Substitutions in a nanobody against a DUF5655 protein

The target, a bacterial DUF5655 domain-containing protein: MFTVDSLIAGKDPVVQRIYDRLIDVLAGLGPIGQDAKKTSIHLTAGEGGTAFAGVHPRRAGILLNVRTSAPIESPRVRKLEQVSRSRFHNEILLNAPEEVDAELAGWLGEAYGLSKPAD

The starting nanobody: EVQLVESGGGLVQPGGSLRLSCAASGVTLGDSIVGWFRQAPGKGREFVATHYIHNGKSRTNYADSVKGRFTISRDNAGNSVYLQMNSLRAEDTAVYYCLFIVFGSSGSDPVYTYWGQGTQVTVSS

Modelled complex:
């Protein structure tokens, strides 16, 4: 069984600080599930929900994958992958806690909304 | 320094309505994420509603249990957030807390999370 702690253990302390800030911001978006995999943490809209983002801890940062219905138009996106007609994976590297900002929160909020079932 | 003060709670009959307010001082709302959580006796805090602004557009998110009955809104000029609660049920009984996640004017500025002190809502015959 993999845990968030095990994925961050041994990394630069900044990784934990970035992750903690990310979770603090996400708490304001709605219920959040944190599903630890072998090398990444899948962030879901509530328990058992669809993943709206993926967290890949790096030695001194976090590679964040945000799932959106349209490309994020920003130099912060280092890699864009179109997975289907209306699904995009946007990779953003976070090197410091302050990079978890209002702009990123907005993108995560859009991703969160897309991951929930239609009403 | 920063204070969030909830008001508008009280005792109400099932099917009734209440409007909660959250007034902020020491901080300006701006593009902050604002929200409401609630805590019933013996339970953890439960998400209720969130309002945020992205690309100049308002976005809202609601817990499934309150969709269609509750509406979050904000008044940036009055530095306040509201929760209109309609068709109240006994299971809505809880202490309601407002939440502000405040971002600086620059993307690199610190981010701060603030909680209010809570206001009691009791839905009972």
């Amino acid at each position: 069984m993999f845990t968030v702690d095990s994925l961050i253990a041994g990394k630069d302390p900044v990784v934990q600080r970035i992750y903690d800030r990310l979770i603090d911001v996400l708490a304001g978006l709605g219920p959040i599930g944190q599903d630890a995999k072998k090398t990444s943490i899948h962030l879901t809209a509530g328990e058992g929900g669809t993943a709206f983002a993926g967290v890949h801890p790096r030695r001194a940062g976090i590679l964040l994958n945000v799932r959106t219905s349209a490309p994020i138009e920003s130099p912060r996106v280092r890699k864009l992958e179109q997975v289907s007609r209306s699904r995009f994976h946007n990779e953003i590297l976070l090197n410091a806690p302050e990079e978890v900002d209002a702009e990123l929160a907005g993108w995560l909020g859009e991703a969160y909304g897309l991951s929930k079932p239609a009403d | 320094e920063v204070q969030l003060v909830e008001s508008g709670g009280g005792l109400v009959q099932p099917g009734g309505s209440l409007r909660l307010s959250c007034a902020a001082s020491g901080v300006t709302l701006g593009d902050s994420i604002v929200g409401w959580f609630r805590q019933a006796p013996g339970k953890g805090r439960e998400f209720v509603a969130t309002h945020y602004i992205h690309n100049g557009k308002s976005r809202t998110n609601y817990a499934d249990s309150v969709k269609g009955r509750f509406t979050i809104s904000r008044d940036n000029a009055g530095n306040s957030v509201y929760l209109q609660m309609n068709s109240l049920r006994a299971e809505d009984t809880a202490v309601y807390y407002c939440l502000f996640i405040v971002f600086g004017s620059s993307g690199s500025d610190p981010v701060y999370t603030y909680w209010g002190q809570g206001t009691q809502v009791t839905v009972s015959s």

The site spans two helical stretches of the target, around Arg21 to Leu29 and Ala102 to Tyr112, plus nearby loops. Numbering is sequential along each chain, with no antibody scheme. All structures and binding effects here come from computation, not measurement. Each mutant is made from, and compared with, the best design so far, the incumbent.

Q: The binder's CDR2 His54 rests on target Gly106, Trp107 and Glu110, while CDR3 Ser108 and Asp109 graze target Glu98. Do tyrosine, alanine and threonine in their respective places strengthen, weaken or preserve binding?

A: They weaken it, by this estimate. No reliable complex emerges, so the cause is unclear. The starting design stays.

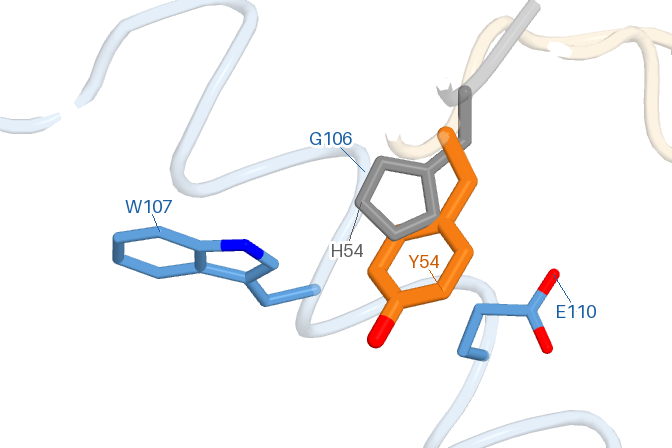
Tyrosine in place of His54 by target Gly106, Trp107 and Glu110, with the old side chain gray, the new orange and the target blue. These views use one predicted model apiece and draw its polar contacts as dashes; a bond that most other predictions lack is treated as absent in the text.

Q: CDR3 Ile101 sits against target Val25. How does binding shift with lysine in its place?

A: Predicted binding shifts sharply upward. Lysine forms a salt bridge with target Asp24, hydrogen-bonds to its backbone and touches Gly28. Its long, flexible chain probably delivers a positive charge to an acid that isoleucine leaves unused. This becomes the incumbent.

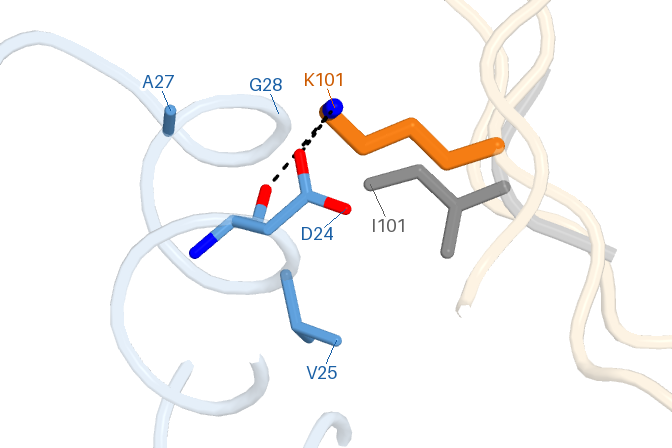
Lysine in place of Ile101, with target Asp24, Val25 and Gly28.

Q: CDR1 Asp31 touches target Ala102, and Lys101 pairs with target Asp24. How do tryptophan in place of Asp31 and histidine in place of Lys101 alter recognition?

A: Predicted recognition worsens greatly, with no dependable pose. Shorter and mostly neutral, histidine may lose the salt bridge, though the bulky tryptophan could also be responsible.

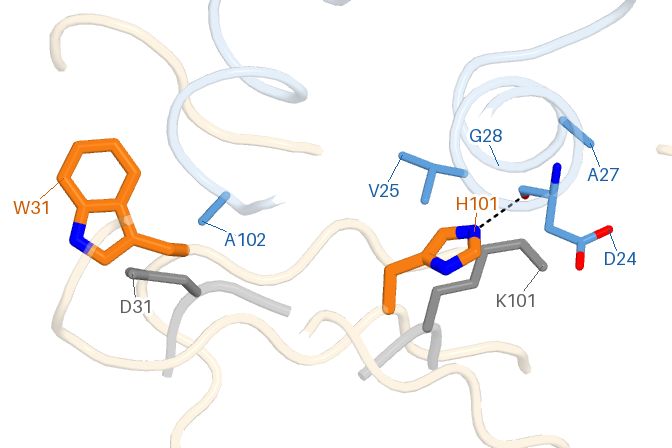
Histidine in place of Lys101 and tryptophan in place of Asp31, with target Asp24, Val25 and Ala102.

Q: Asp31 touches target Ala102. CDR2 Tyr52 lies on target Leu29, Gly106 and Gly109, hydrogen-bonding to Glu110 and the Gly109 backbone. CDR3 Val111 meets target Arg21 and Val25. Are asparagine, phenylalanine and tyrosine in their respective places bad news?

A: No, they are predicted to be good news. Asn31 only brushes target Ala102. Phe52 gives up the hydrogen bonds and settles on target Leu29, Ala102 and Ala105, while Tyr111 keeps valine's contacts and adds packing and a hydrogen bond with target Asp24. Either ring could explain the gain. All three carry forward.

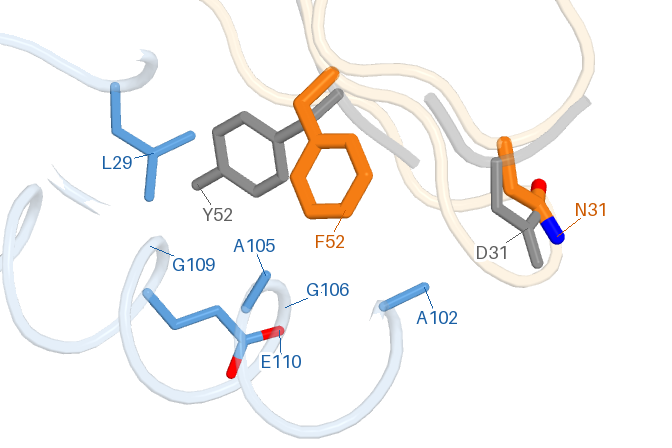
Phenylalanine in place of Tyr52 and asparagine in place of Asp31, with target Leu29, Ala102 and Ala105.

Q: CDR3 Gly107 grazes target Glu98 and Asp101. Would skipping glutamine in its place mean missing a better binder?

A: No, predicted binding declines. Glutamine only skims target Glu98, and binder Phe47 loses target Leu29. The loop may need glycine's flexibility, but the contacts say little.

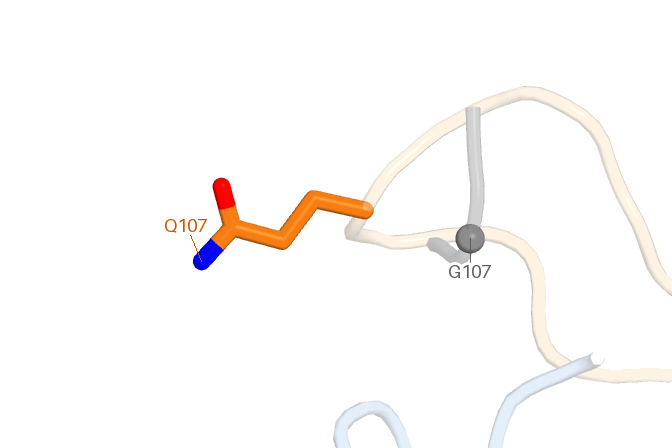
Glutamine in place of Gly107, with the old binder laid onto the new pose and no target residue close enough to draw.

Q: Asn31 brushes target Ala102. Does restoring aspartate in its place improve binding, or is it a liability?

A: Neither; it is predicted to be about neutral. The contact stays marginal, suggesting that the earlier triple mutant owes its gain to positions 52 or 111. Asn31 stays.

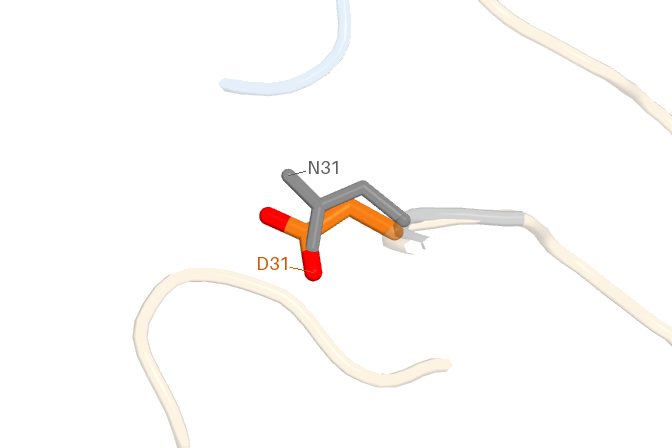
Aspartate in place of Asn31, with no target residue close enough to draw.

Q: Lys101 binds target Asp24 and touches Gly28. Does arginine in its place strengthen, weaken or preserve binding?

A: It weakens it greatly, by this estimate, and no credible pose remains. Positive charge alone seems insufficient: arginine's broad tip may not fit where lysine's small amino group does.

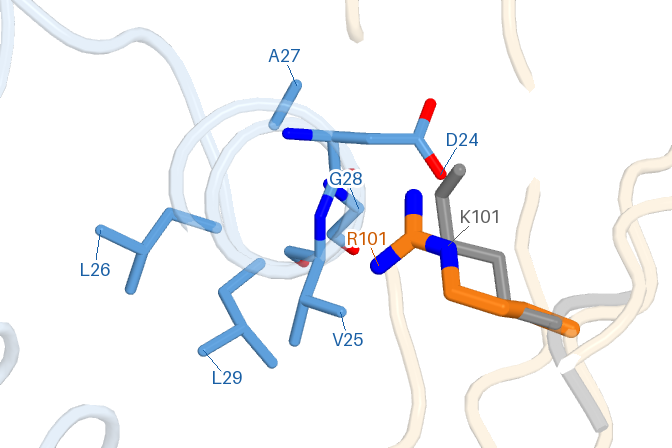
Arginine in place of Lys101, laid onto the earlier design's pose near target Asp24, Val25 and Gly28.

Q: CDR1 Gly30 has no lasting target contact, and His54 now touches target Ala102 and Glu103. How does binding shift with serine in place of Gly30 and tyrosine in place of His54?

A: It shifts upward in the prediction. Tyr54 lies on target Gly106, Trp107 and Glu110, and binder Asn55 gains a hydrogen bond to Trp107. Ser30 makes no steady contact, so the larger ring is the likelier cause, though it is not isolated. Tyr54 also appears in the first mutant, so its value may depend on the accompanying residues. This is the new incumbent.

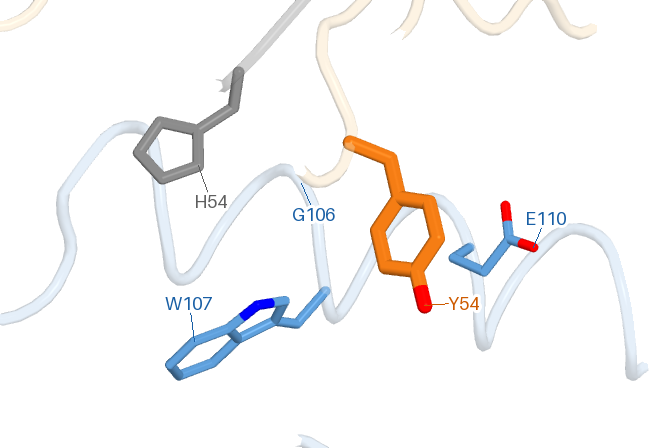
Tyrosine in place of His54 by target Gly106, Trp107 and Glu110, with the old binder laid onto the new pose.

Q: CDR2 Ile53 lightly touches target Ala102 and Gly106. How does phenylalanine in its place alter recognition?

A: Predicted recognition worsens. The ring finds no stable contact, and neighbouring Tyr54 moves from target Trp107 and Glu110 to Ala102 and Glu103. The added bulk may displace the loop.

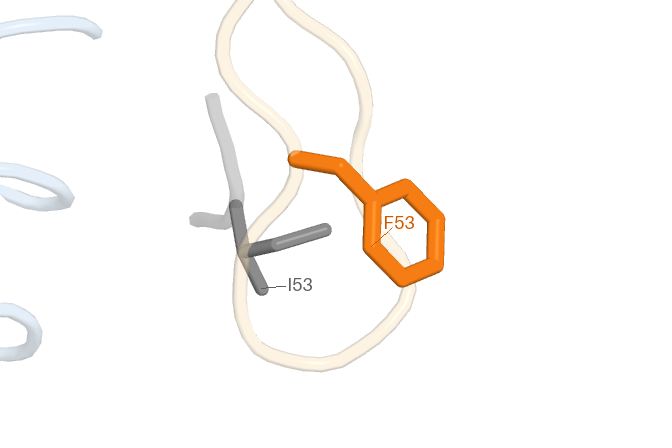
Phenylalanine in place of Ile53, with no target residue close enough to draw.

Q: CDR1 Ile33 and Phe52 both press on target Leu29, and Phe52 also covers target Gly106 and Gly109. Are arginine in place of Ile33 and serine in place of Phe52 bad news?

A: Yes, very bad news in the model, which finds no trustworthy pose. Together they probably strip the hydrophobic cover from target Leu29.

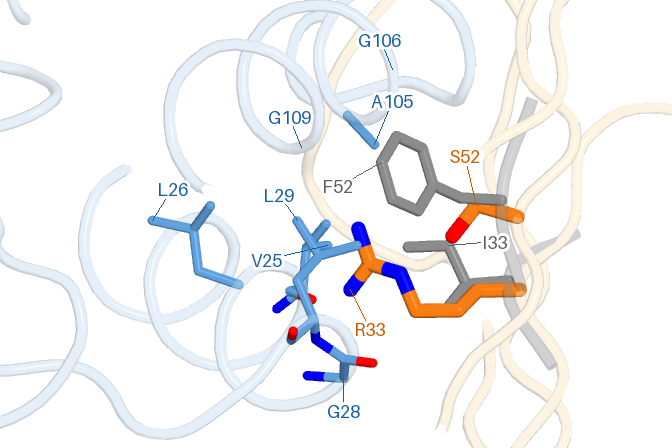
Arginine in place of Ile33 and serine in place of Phe52, laid onto the earlier design's pose near target Leu29, Gly106 and Gly109.

Q: Lys101 binds target Asp24 and touches Val25 and Gly28, while CDR3 Phe103 lies on target Val25, Asp101, Ala102 and Ala105. Would skipping leucine in place of both mean missing a better binder?

A: No, computed binding declines. Leu101 keeps only target Val25, Leu103 loses target Ala105, and binder Thr113 loses its hydrogen bond to Asp24. Both the missing salt bridge and the reduced packing may matter.

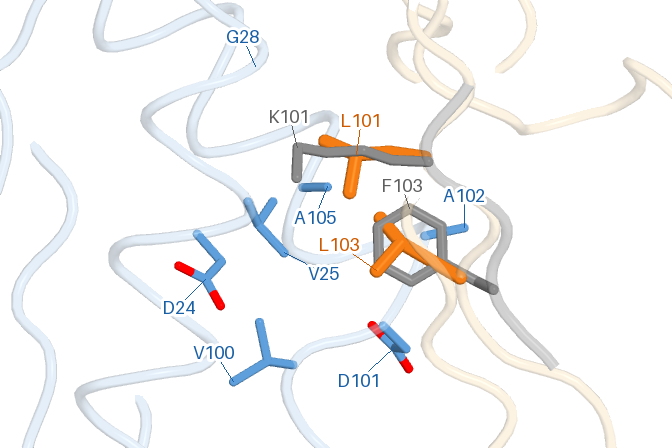
Leucine in place of Lys101 and Phe103, with target Asp24, Val25, Ala102 and Ala105.

Q: Does asparagine in place of Lys101, the partner of target Asp24, improve binding, or is it a liability?

A: It is a large predicted liability. Asparagine hydrogen-bonds to the backbone of target Val25 but leaves Asp24, and binder Asn61 and Asp64 lose their bonds to target Lys116. It probably lacks both the reach and the charge needed here.

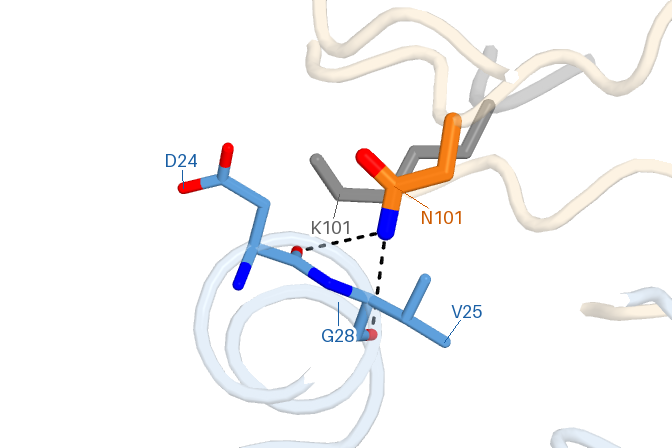
Asparagine in place of Lys101, with target Asp24, Val25 and Gly28.

Q: Ile33 touches target Leu29, Phe103 covers the patch around target Val25, and Tyr111 lies on target Arg21, Asp24 and Val25, hydrogen-bonding to Asp24. Do histidine, arginine and phenylalanine in their respective places strengthen, weaken or preserve binding?

A: They weaken it greatly, by this estimate, leaving no reliable pose. Two hydrophobic contacts turn polar and a hydrogen-bonding hydroxyl disappears; any of these could contribute.

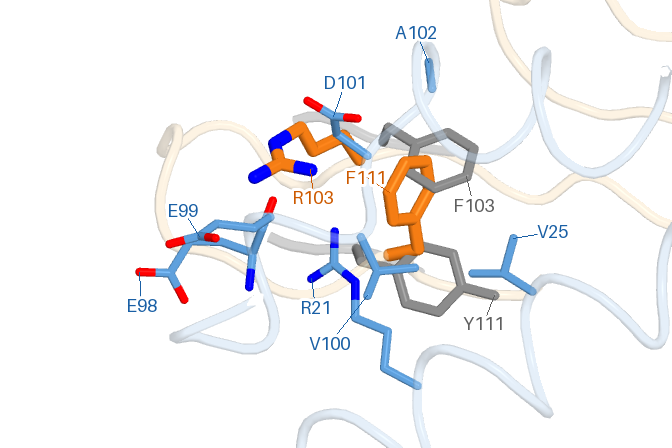
Arginine in place of Phe103 and phenylalanine in place of Tyr111, laid onto the earlier design's pose near target Arg21, Val25 and Asp101.

Q: Phe103 spans target Val25, Asp101, Ala102 and Ala105. How does binding shift with glutamine in its place?

A: Predicted binding drops steeply, and the pose becomes uncertain. This single substitution suggests that the largely nonpolar patch needs a broad hydrophobic side chain.

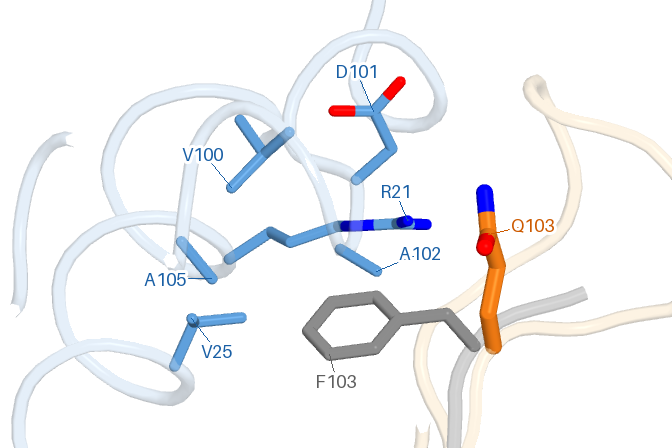
Glutamine in place of Phe103, laid onto the earlier design's pose near target Val25, Ala102 and Ala105.

Q: Asn31 grazes target Ala102, Ile33 touches target Leu29, and Tyr54 rests on target Gly106, Trp107 and Glu110. How do isoleucine, valine and lysine in their respective places alter recognition?

A: Predicted recognition worsens greatly, with no convincing complex. Losing the ring at 54 or shortening residue 33 could loosen packing, but the effects cannot be separated.

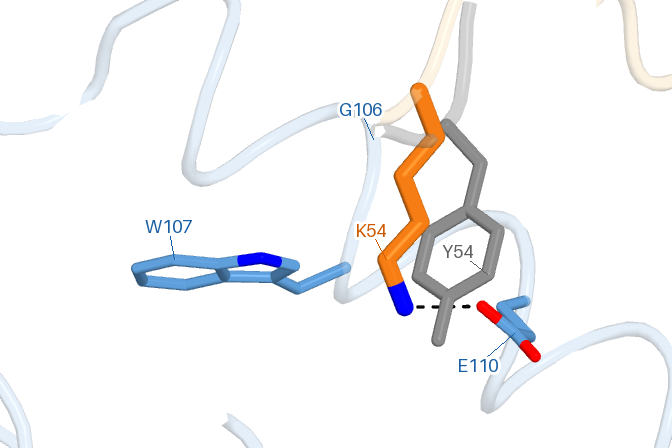
Lysine in place of Tyr54, with target Gly106, Trp107 and Glu110.

Q: Tyr54 lies against target Trp107, Phe103 against target Val25 and Ala105, and Tyr111 against target Arg21 and Asp24. Are tryptophan in place of Tyr54 and leucine in place of both Phe103 and Tyr111 bad news?

A: Yes, the predicted loss is large, and no dependable pose is found. Tryptophan may be too bulky, or the leucines may cover too little.

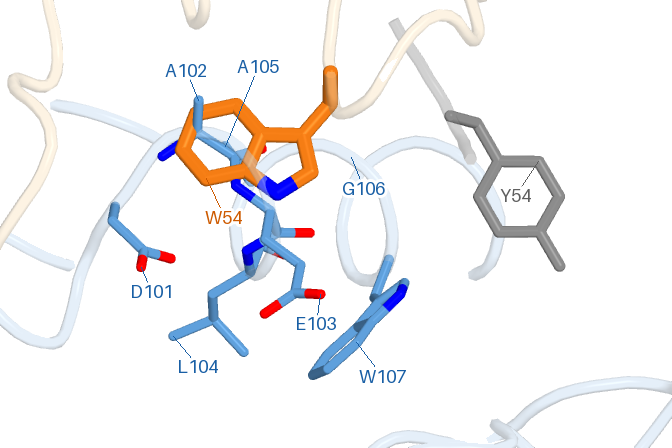
Tryptophan in place of Tyr54, laid onto the earlier design's pose near target Glu103, Gly106 and Trp107.

The best design carries Ser30, Asn31, Phe52, Tyr54, Lys101 and Tyr111. It has a confidently modelled interface and is predicted to bind far better than the start.

Its sequence: EVQLVESGGGLVQPGGSLRLSCAASGVTLSNSIVGWFRQAPGKGREFVATHFIYNGKSRTNYADSVKGRFTISRDNAGNSVYLQMNSLRAEDTAVYYCLFKVFGSSGSDPYYTYWGQGTQVTVSS

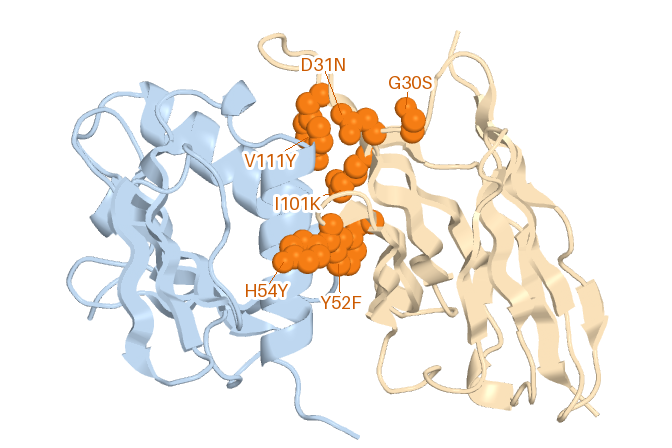
The final complex, with the target pale blue, the binder pale orange and side chains that differ from the start as orange spheres.

The predictions most clearly favor lysine at binder position 101, paired with target Asp24, and phenylalanine at 103, over target Val25, Ala102 and Ala105. With evidence only from combined substitutions, they also favor hydrophobic Ile33 and Phe52 on target Leu29, Tyr54 against target Trp107, and Tyr111 bonded to target Asp24. Around this core, binder Phe47 covers target Leu29 to Pro31, and binder Arg59, Asp64, Lys67 and Asp109 form modelled salt bridges with target Glu110, Lys116, Asp119 and Arg21, respectively.

Binder position 31 accepts asparagine or aspartate about equally. The predictions argue against replacing Lys101, even with arginine, against polar side chains on the hydrophobic patches, and against added bulk at binder positions 53 and 107.